The target is a C_GCAxxG_C_C family protein from Planctomycetota.

Target sequence: MKSKEAVSYYRGKENFNCAQAILKAYQEDFNITDQQILEYKKFGGGKAEGGVCGALFAAKKLIHNEDISNHVEQHFSKAAGAITCREVLSLKQLSCHKCVENIAESLDEYLKGKK

Starting nanobody, numbered sequentially along its chain: QVQLQESGGGLVQAGGSLTLSCAVSGLTFSDYHMGWFRQAPGKEREFVAAISSGLGNTYYTDSVKGRFTISRDNAKNTVFLQMNSLKPEDTAVYYCAAVRNVIRLRYLEEEDADYWGQGTQVTVSS

Structure prediction before any mutation:
Amino acid sequence: MKSKEAVSYYRGKENFNCAQAILKAYQEDFNITDQQILEYKKFGGGKAEGGVCGALFAAKKLIHNEDISNHVEQHFSKAAGAITCREVLSLKQLSCHKCVENIAESLDEYLKGKK
Amino acid sequence: QVQLQESGGGLVQAGGSLTLSCAVSGLTFSDYHMGWFRQAPGKEREFVAAISSGLGNTYYTDSVKGRFTISRDNAKNTVFLQMNSLKPEDTAVYYCAAVRNVIRLRYLEEEDADYWGQGTQVTVSS
Repeated sequence: MKSKEAVSYYRGKENFNCAQAILKAYQEDFNITDQQILEYKKFGGGKAEGGVCGALFAAKKLIHNEDISNHVEQHFSKAAGAITCREVLSLKQLSCHKCVENIAESLDEYLKGKK
Repeated sequence: QVQLQESGGGLVQAGGSLTLSCAVSGLTFSDYHMGWFRQAPGKEREFVAAISSGLGNTYYTDSVKGRFTISRDNAKNTVFLQMNSLKPEDTAVYYCAAVRNVIRLRYLEEEDADYWGQGTQVTVSS
């Protein structure tokens, strides 16, 4: 299961942030380049557009269907209590590792769809 | 109204190169995945390449990997197909397609496309 790989990349050997961990774990599934992963370092710590959680931000960039993308966001928001990094950390409903896990599990379900 | 206009087709000798362009108007281009399909005489239209709206990830059918490169320029609302090392079996009408939603862009099919161009002929002589 790639959700366990995604969690292992978060602050692992390469010190990836939440967004980078998602991109790395799903690199082959979405033909992501190493350069794209490096570029996502700048989106850690709530620096993504709208302050969105890095893992959620990465997933929304990877998902090719707007309805599924919105569903993943809603599912994350239900579990974490919010979608921004600042709010998620303040509410403490999910740890950072659990945020990565939640998003990765949604991506695993997305990839089980049509082929 | 949405328009997709291909250009850059023509006659080329085997081993040669062509660059196809598809200019897109009437939609928010950055929201759409873009793809190229082709139809050889007597065959069904088949997937060639696609590029996502999000990260710009690219996907290719096996027969063109390493020879063709899809790219997009969101500022110019244009998608490109660079075709190198062309072979006679690449002869076809090439169609640009715009795709709003798909599960896996890697497995893009004809029915996934929301809008089509008119096609441009590519002929590769031996």

All structures and outcomes here are computed predictions, with no laboratory measurement behind them.

Consider first Ile103→Gln/Arg104→Phe in the binder's CDR3, which is predicted to improve binding. Position 103 keeps its backbone hydrogen bond to the target's Tyr110. Arg104 packs against the target's Leu111 and hydrogen-bonds to its backbone, whereas Phe104 gives up that bond and lies across Tyr110, Leu111, Gly113 and Lys114. An aromatic ring plausibly suits this partly nonpolar helical surface, although neither replacement is tested alone. The pair becomes the working design.

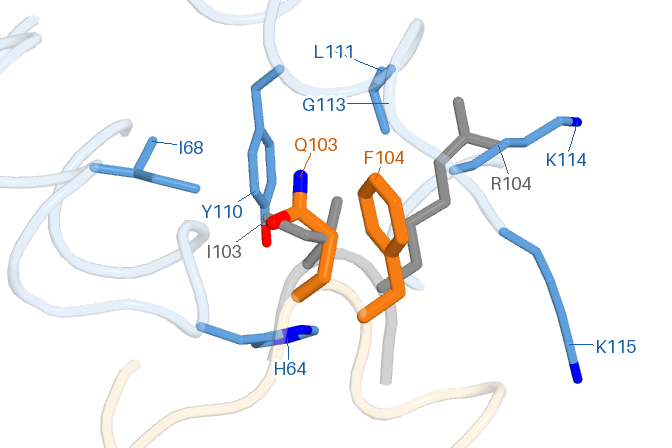
Ile103→Gln/Arg104→Phe near the target's Tyr110, Leu111, Gly113 and Lys114, with old side chains gray, new ones orange and target residues blue. Here and below, any dashes link polar atoms that lie close in one sampled model; the text counts only contacts that most of the models share.

Predicted binding by the Leu55→Lys variant falls far below that of the working design. In CDR2, Leu55 packs against the target's Ile32, Gln36 and Tyr40, while its backbone hydrogen-bonds to Gln36 and Lys61. With lysine, the binder has no reliable placement. A charge is probably costly where a hydrocarbon side chain nestles, so leucine stays.

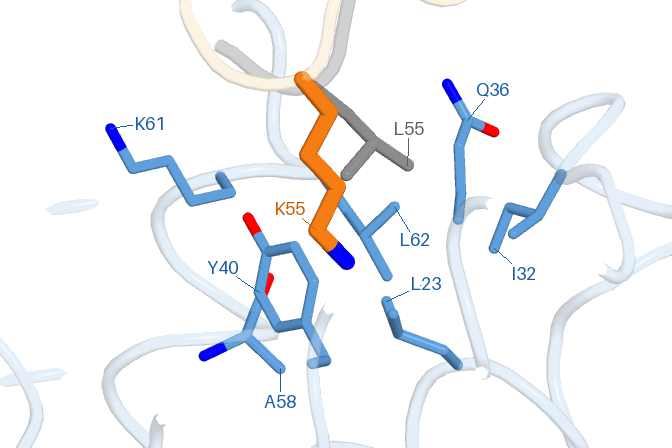
Leu55→Lys, overlaid on the earlier pose, near the target's Ile32, Gln36, Tyr40 and Lys61.

The next trial evaluates Tyr59→Glu/Phe104→Tyr, and this binder is predicted to bind much more weakly. Tyr59, in CDR2, packs against the target's Phe30, Asn31 and His64 and hydrogen-bonds to the Phe30 backbone. Glutamate offers only a hydrogen bond to Asn31. Tyr104 still rests on Leu111 and Lys114 but leaves Tyr110 and Gly113. Lost packing at either position could be responsible, and both replacements are dropped.

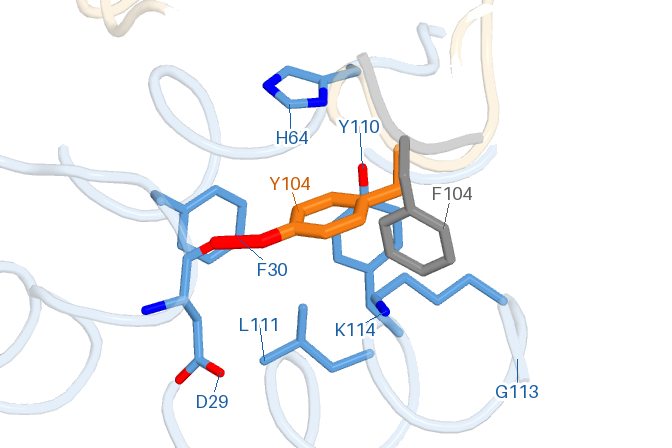
Phe104→Tyr near the target's Tyr110, Leu111, Gly113 and Lys114.

The effect of Asn57→Thr on this binder is to raise its predicted affinity. In CDR2, Asn57 hydrogen-bonds to the backbone of the target's Phe30, while threonine packs against that residue instead. The binder's Gln103 also gains a hydrogen bond to the backbone of the target's Tyr110. Threonine's methyl group may make it the better neighbor for an aromatic side chain. Thr57 joins the working design.

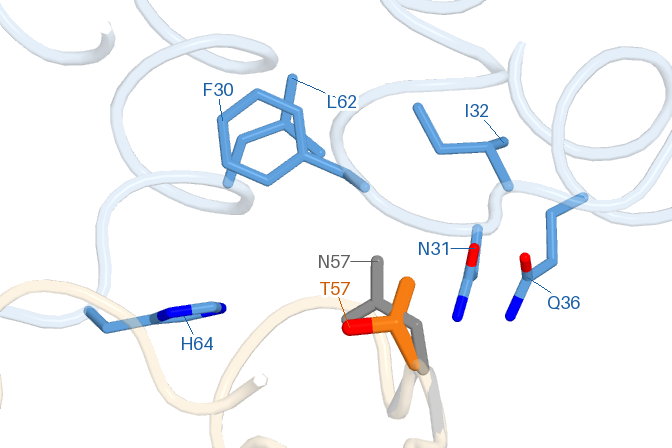
Asn57→Thr near the target's Phe30, Asn31 and Ile32.

Tyr59→Arg/Tyr107→Gln in the binder is expected to lower affinity sharply. The pair removes one ring from the target's Phe30, Asn31 and His64, and another, in CDR3, from the target's Lys115. No dependable complex emerges, so the damage cannot be assigned to either position. Both tyrosines are retained.

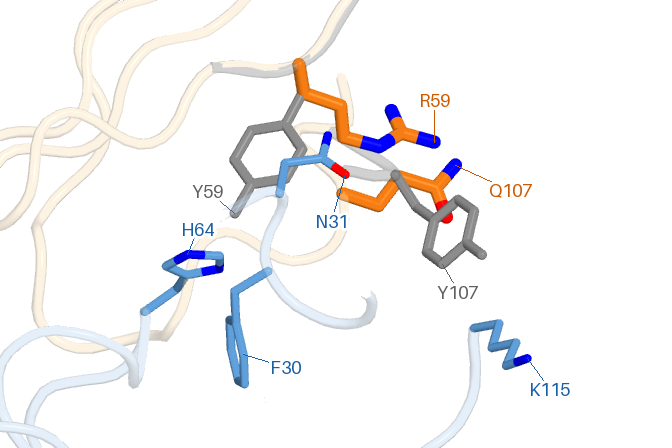
Tyr59→Arg/Tyr107→Gln, overlaid on the earlier pose, near the target's Phe30, Asn31, His64 and Lys115.

Consider His33→Asn in CDR1, which greatly worsens predicted binding. The binder's His33 packs against the target's His64, a loop residue, and hydrogen-bonds to its backbone. The smaller asparagine only grazes it. The binder's Leu105 also loses its backbone hydrogen bond to His64, and Gln103 trades a bond to the target's Tyr110 for packing on Ile68. The histidine ring seems to support a wider grip on this loop, and it is kept.

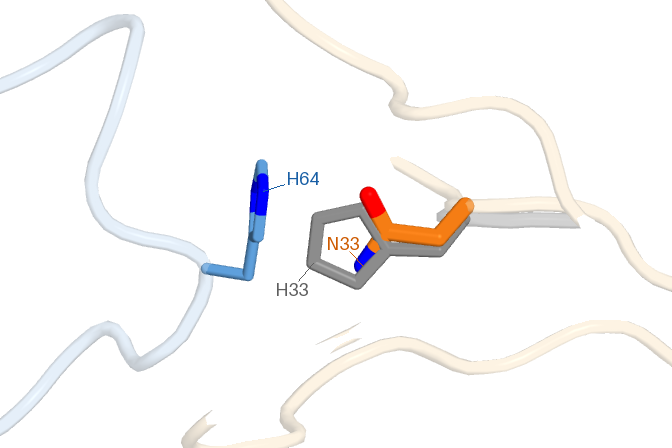
His33→Asn beside the target's His64.

Modelled binding by the Val102→Ala variant resembles that of the working design. This CDR3 position meets the target's His64 through a hydrogen bond between backbones, which alanine forms too. Elsewhere, gains and losses appear to balance: the binder's Phe104 picks up Phe30 and His64, while Tyr59 loses its packing on Asn31 and Gln103 loses some contact with Tyr110. The working design keeps valine.

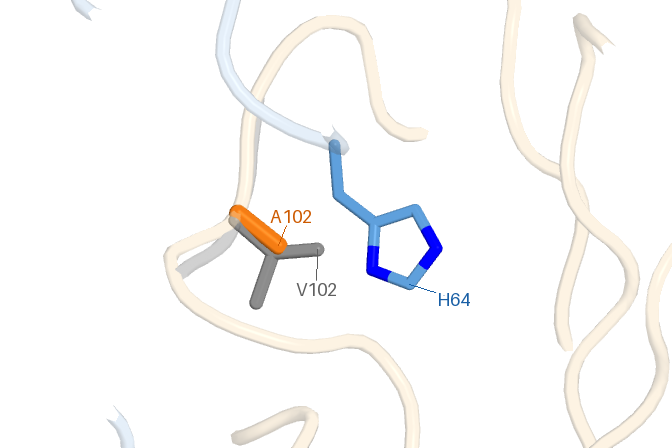
Val102→Ala beside the target's His64.

With Arg100→Pro, the binder is predicted to bind far more weakly. Arg100, in CDR3, forms a salt bridge with the target's Glu66 in the starting design, but only brushes His64 and Glu66 in the working design. Such light contact hardly explains why the variant finds no convincing pose. Proline restricts the backbone and lacks an amide hydrogen, so it may distort the loop. It is not adopted.

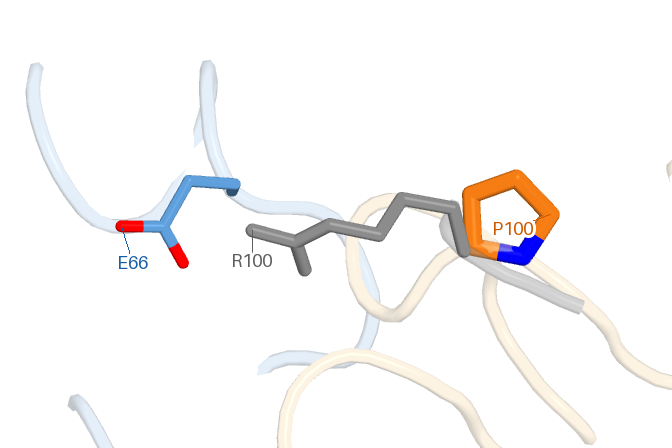
Arg100→Pro, overlaid on the earlier pose, near the target's Glu66.

The effect of Tyr59→Trp/Phe104→Leu is to leave predicted affinity about unchanged. Tryptophan loses the hydrogen bond to the target's Phe30 backbone but still covers Phe30, Asn31 and His64, suggesting that ring packing matters more than that bond. Leu104 holds Tyr110 and Leu111 while releasing Gly113 and Lys114. The binder's Gln103 picks up Gly113, and its Arg106 loses bonds to the backbone of the target's Glu28 and Asp29. The two replacements may offset each other, and neither is carried forward.

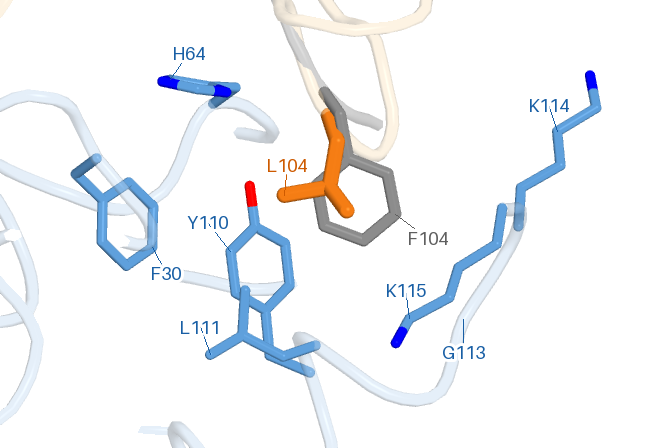
Phe104→Leu near the target's Tyr110, Leu111, Gly113 and Lys114.

Tyr59→Met in the binder is expected to reduce affinity severely. This trial isolates position 59, and the complex can no longer be modelled with confidence. Methionine is nonpolar but flexible, with no flat face to lay against the target's Phe30 and His64. Since tryptophan is tolerated in the previous pair, the site appears to need an aromatic ring. Tyrosine remains.

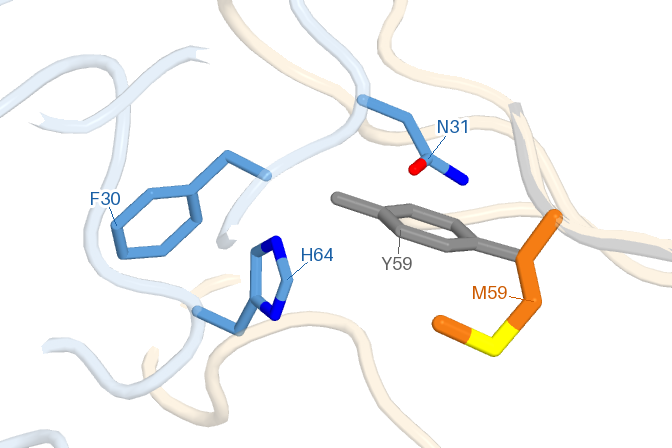
Tyr59→Met, overlaid on the earlier pose, near the target's Phe30, Asn31 and His64.

Consider Asp31→Arg/Val102→Ala, which improves predicted binding. Ala102 preserves the backbone bond to the target's His64. The binder's Tyr59 gains a hydrogen bond to His64 and stops packing on Asn31, while Gln103 shifts its packing from Tyr110 to Gly113 and Lys114. Because Val102→Ala alone is neutral, the gain points to Arg31, by itself or together with alanine. Yet this CDR1 position makes no steady contact with the target before or after, so any influence is presumably indirect. Both replacements enter the working design.

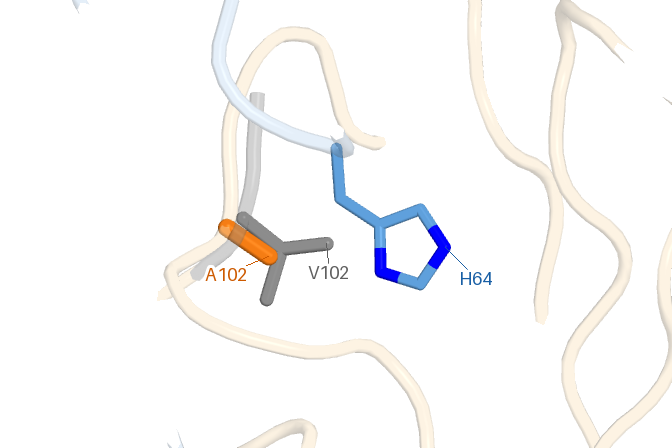
Val102→Ala next to the target's His64.

Predicted binding by the Leu55→Asp/Asn101→Glu variant trails far behind the working design, with no trustworthy pose. Aspartate, like lysine earlier, puts a charge where leucine packs against the target's Ile32, Gln36 and Tyr40. In CDR3, Asn101 packs on the target's Asn65 and hydrogen-bonds to the backbone of Glu66, whose acidic side chain might repel a glutamate. Either replacement could be at fault, and both are discarded.

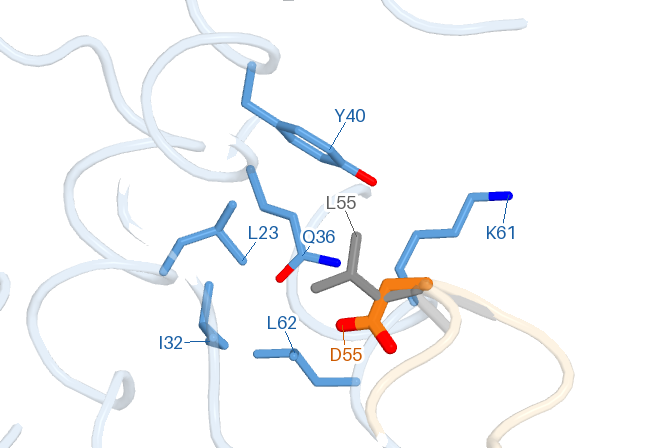
Leu55→Asp, overlaid on the earlier pose, near the target's Ile32, Gln36, Tyr40 and Lys61.

The next trial evaluates Tyr59→Val/Leu105→Arg, and this binder's computed affinity is much lower. Both original residues pack against the target's His64 and hydrogen-bond to it, Leu105 through its backbone. Valine removes the ring at 59, and arginine brings a long, charged side chain to a nonpolar contact. The binder's position becomes uncertain. Loss of the ring might suffice, so the trial says little about Leu105. Neither replacement is kept.

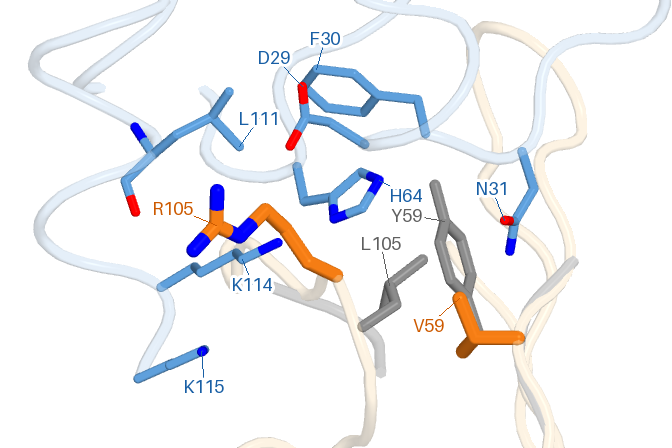
Tyr59→Val/Leu105→Arg, overlaid on the earlier pose, near the target's Phe30, Asn31 and His64.

The effect of His33→Asn/Phe104→Val is a large fall in predicted affinity. This time Asn33 keeps the hydrogen bond to the backbone of the target's His64, but again lacks histidine's packing. Phe104 now spans the target's Phe30, His64, Tyr110 and Lys114, whereas the short valine merely skims His64. The binder's Tyr107 also leaves Lys115. Since Asn33 is harmful alone, valine's share is unclear. The working design stands.

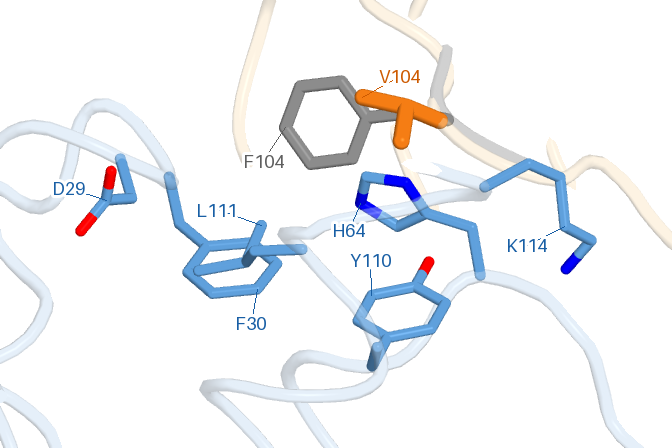
Phe104→Val near the target's Phe30, His64, Tyr110 and Lys114.

His33→Lys/Gln103→His in the binder is expected to weaken binding greatly, and it yields no well-defined complex. Lysine, like asparagine, lacks the ring that rests on the target's His64. Histidine at 103 replaces a flexible glutamine that packs on the target's Gly113 and Lys114 and bonds to Tyr110 through its backbone. The result fits a need for His33, although the effects cannot be separated. The pair is set aside.

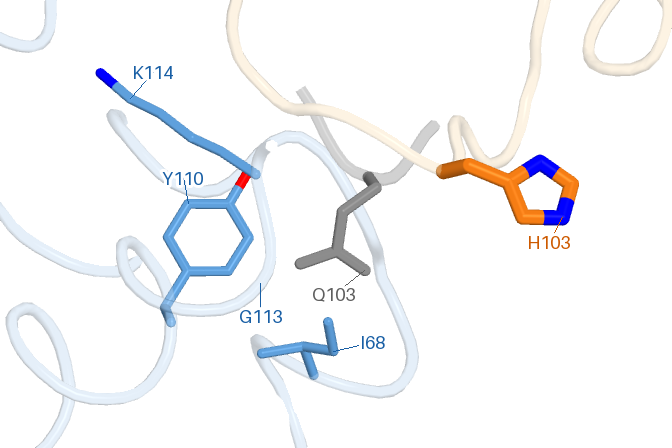
Gln103→His, overlaid on the earlier pose, near the target's Tyr110, Gly113 and Lys114.

The best design overall carries Asp31→Arg/Asn57→Thr/Val102→Ala/Ile103→Gln/Arg104→Phe. Its interface is modelled with confidence, and it is predicted to bind far better than the starting nanobody.

Final sequence: QVQLQESGGGLVQAGGSLTLSCAVSGLTFSRYHMGWFRQAPGKEREFVAAISSGLGTTYYTDSVKGRFTISRDNAKNTVFLQMNSLKPEDTAVYYCAAVRNAQFLRYLEEEDADYWGQGTQVTVSS

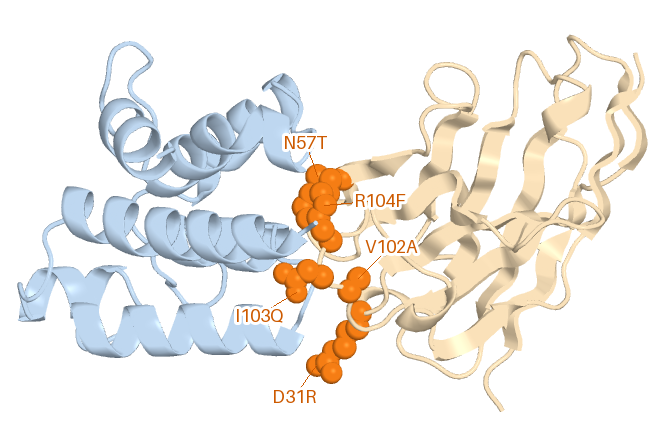
The final complex, with the target pale blue, the binder pale orange and side chains that differ from the start as orange spheres.

For this target, the predictions favor a binder that surrounds His64 and Phe30 with rings and nonpolar side chains. On the binder, that means histidine at 33, an aromatic residue at 59 and threonine at 57, supported by backbone hydrogen bonds from 102 and 105 to the target's His64. Position 102 can be as small as alanine. Leucine suits position 55, against the target's Ile32, Gln36 and Tyr40. Toward the target's C-terminal end, the favored combination is Gln103 with a large nonpolar residue at 104, phenylalanine in the best design. Arg31 is favored alongside Ala102 despite lying outside the steady contacts.

The predictions argue against charge at binder position 55, loss of the ring at 33 or 59, and proline at 100. Asn101, Leu105 and Tyr107 all touch the target and are reasonable to keep, but they are replaced only in pairs, so their individual importance remains uncertain.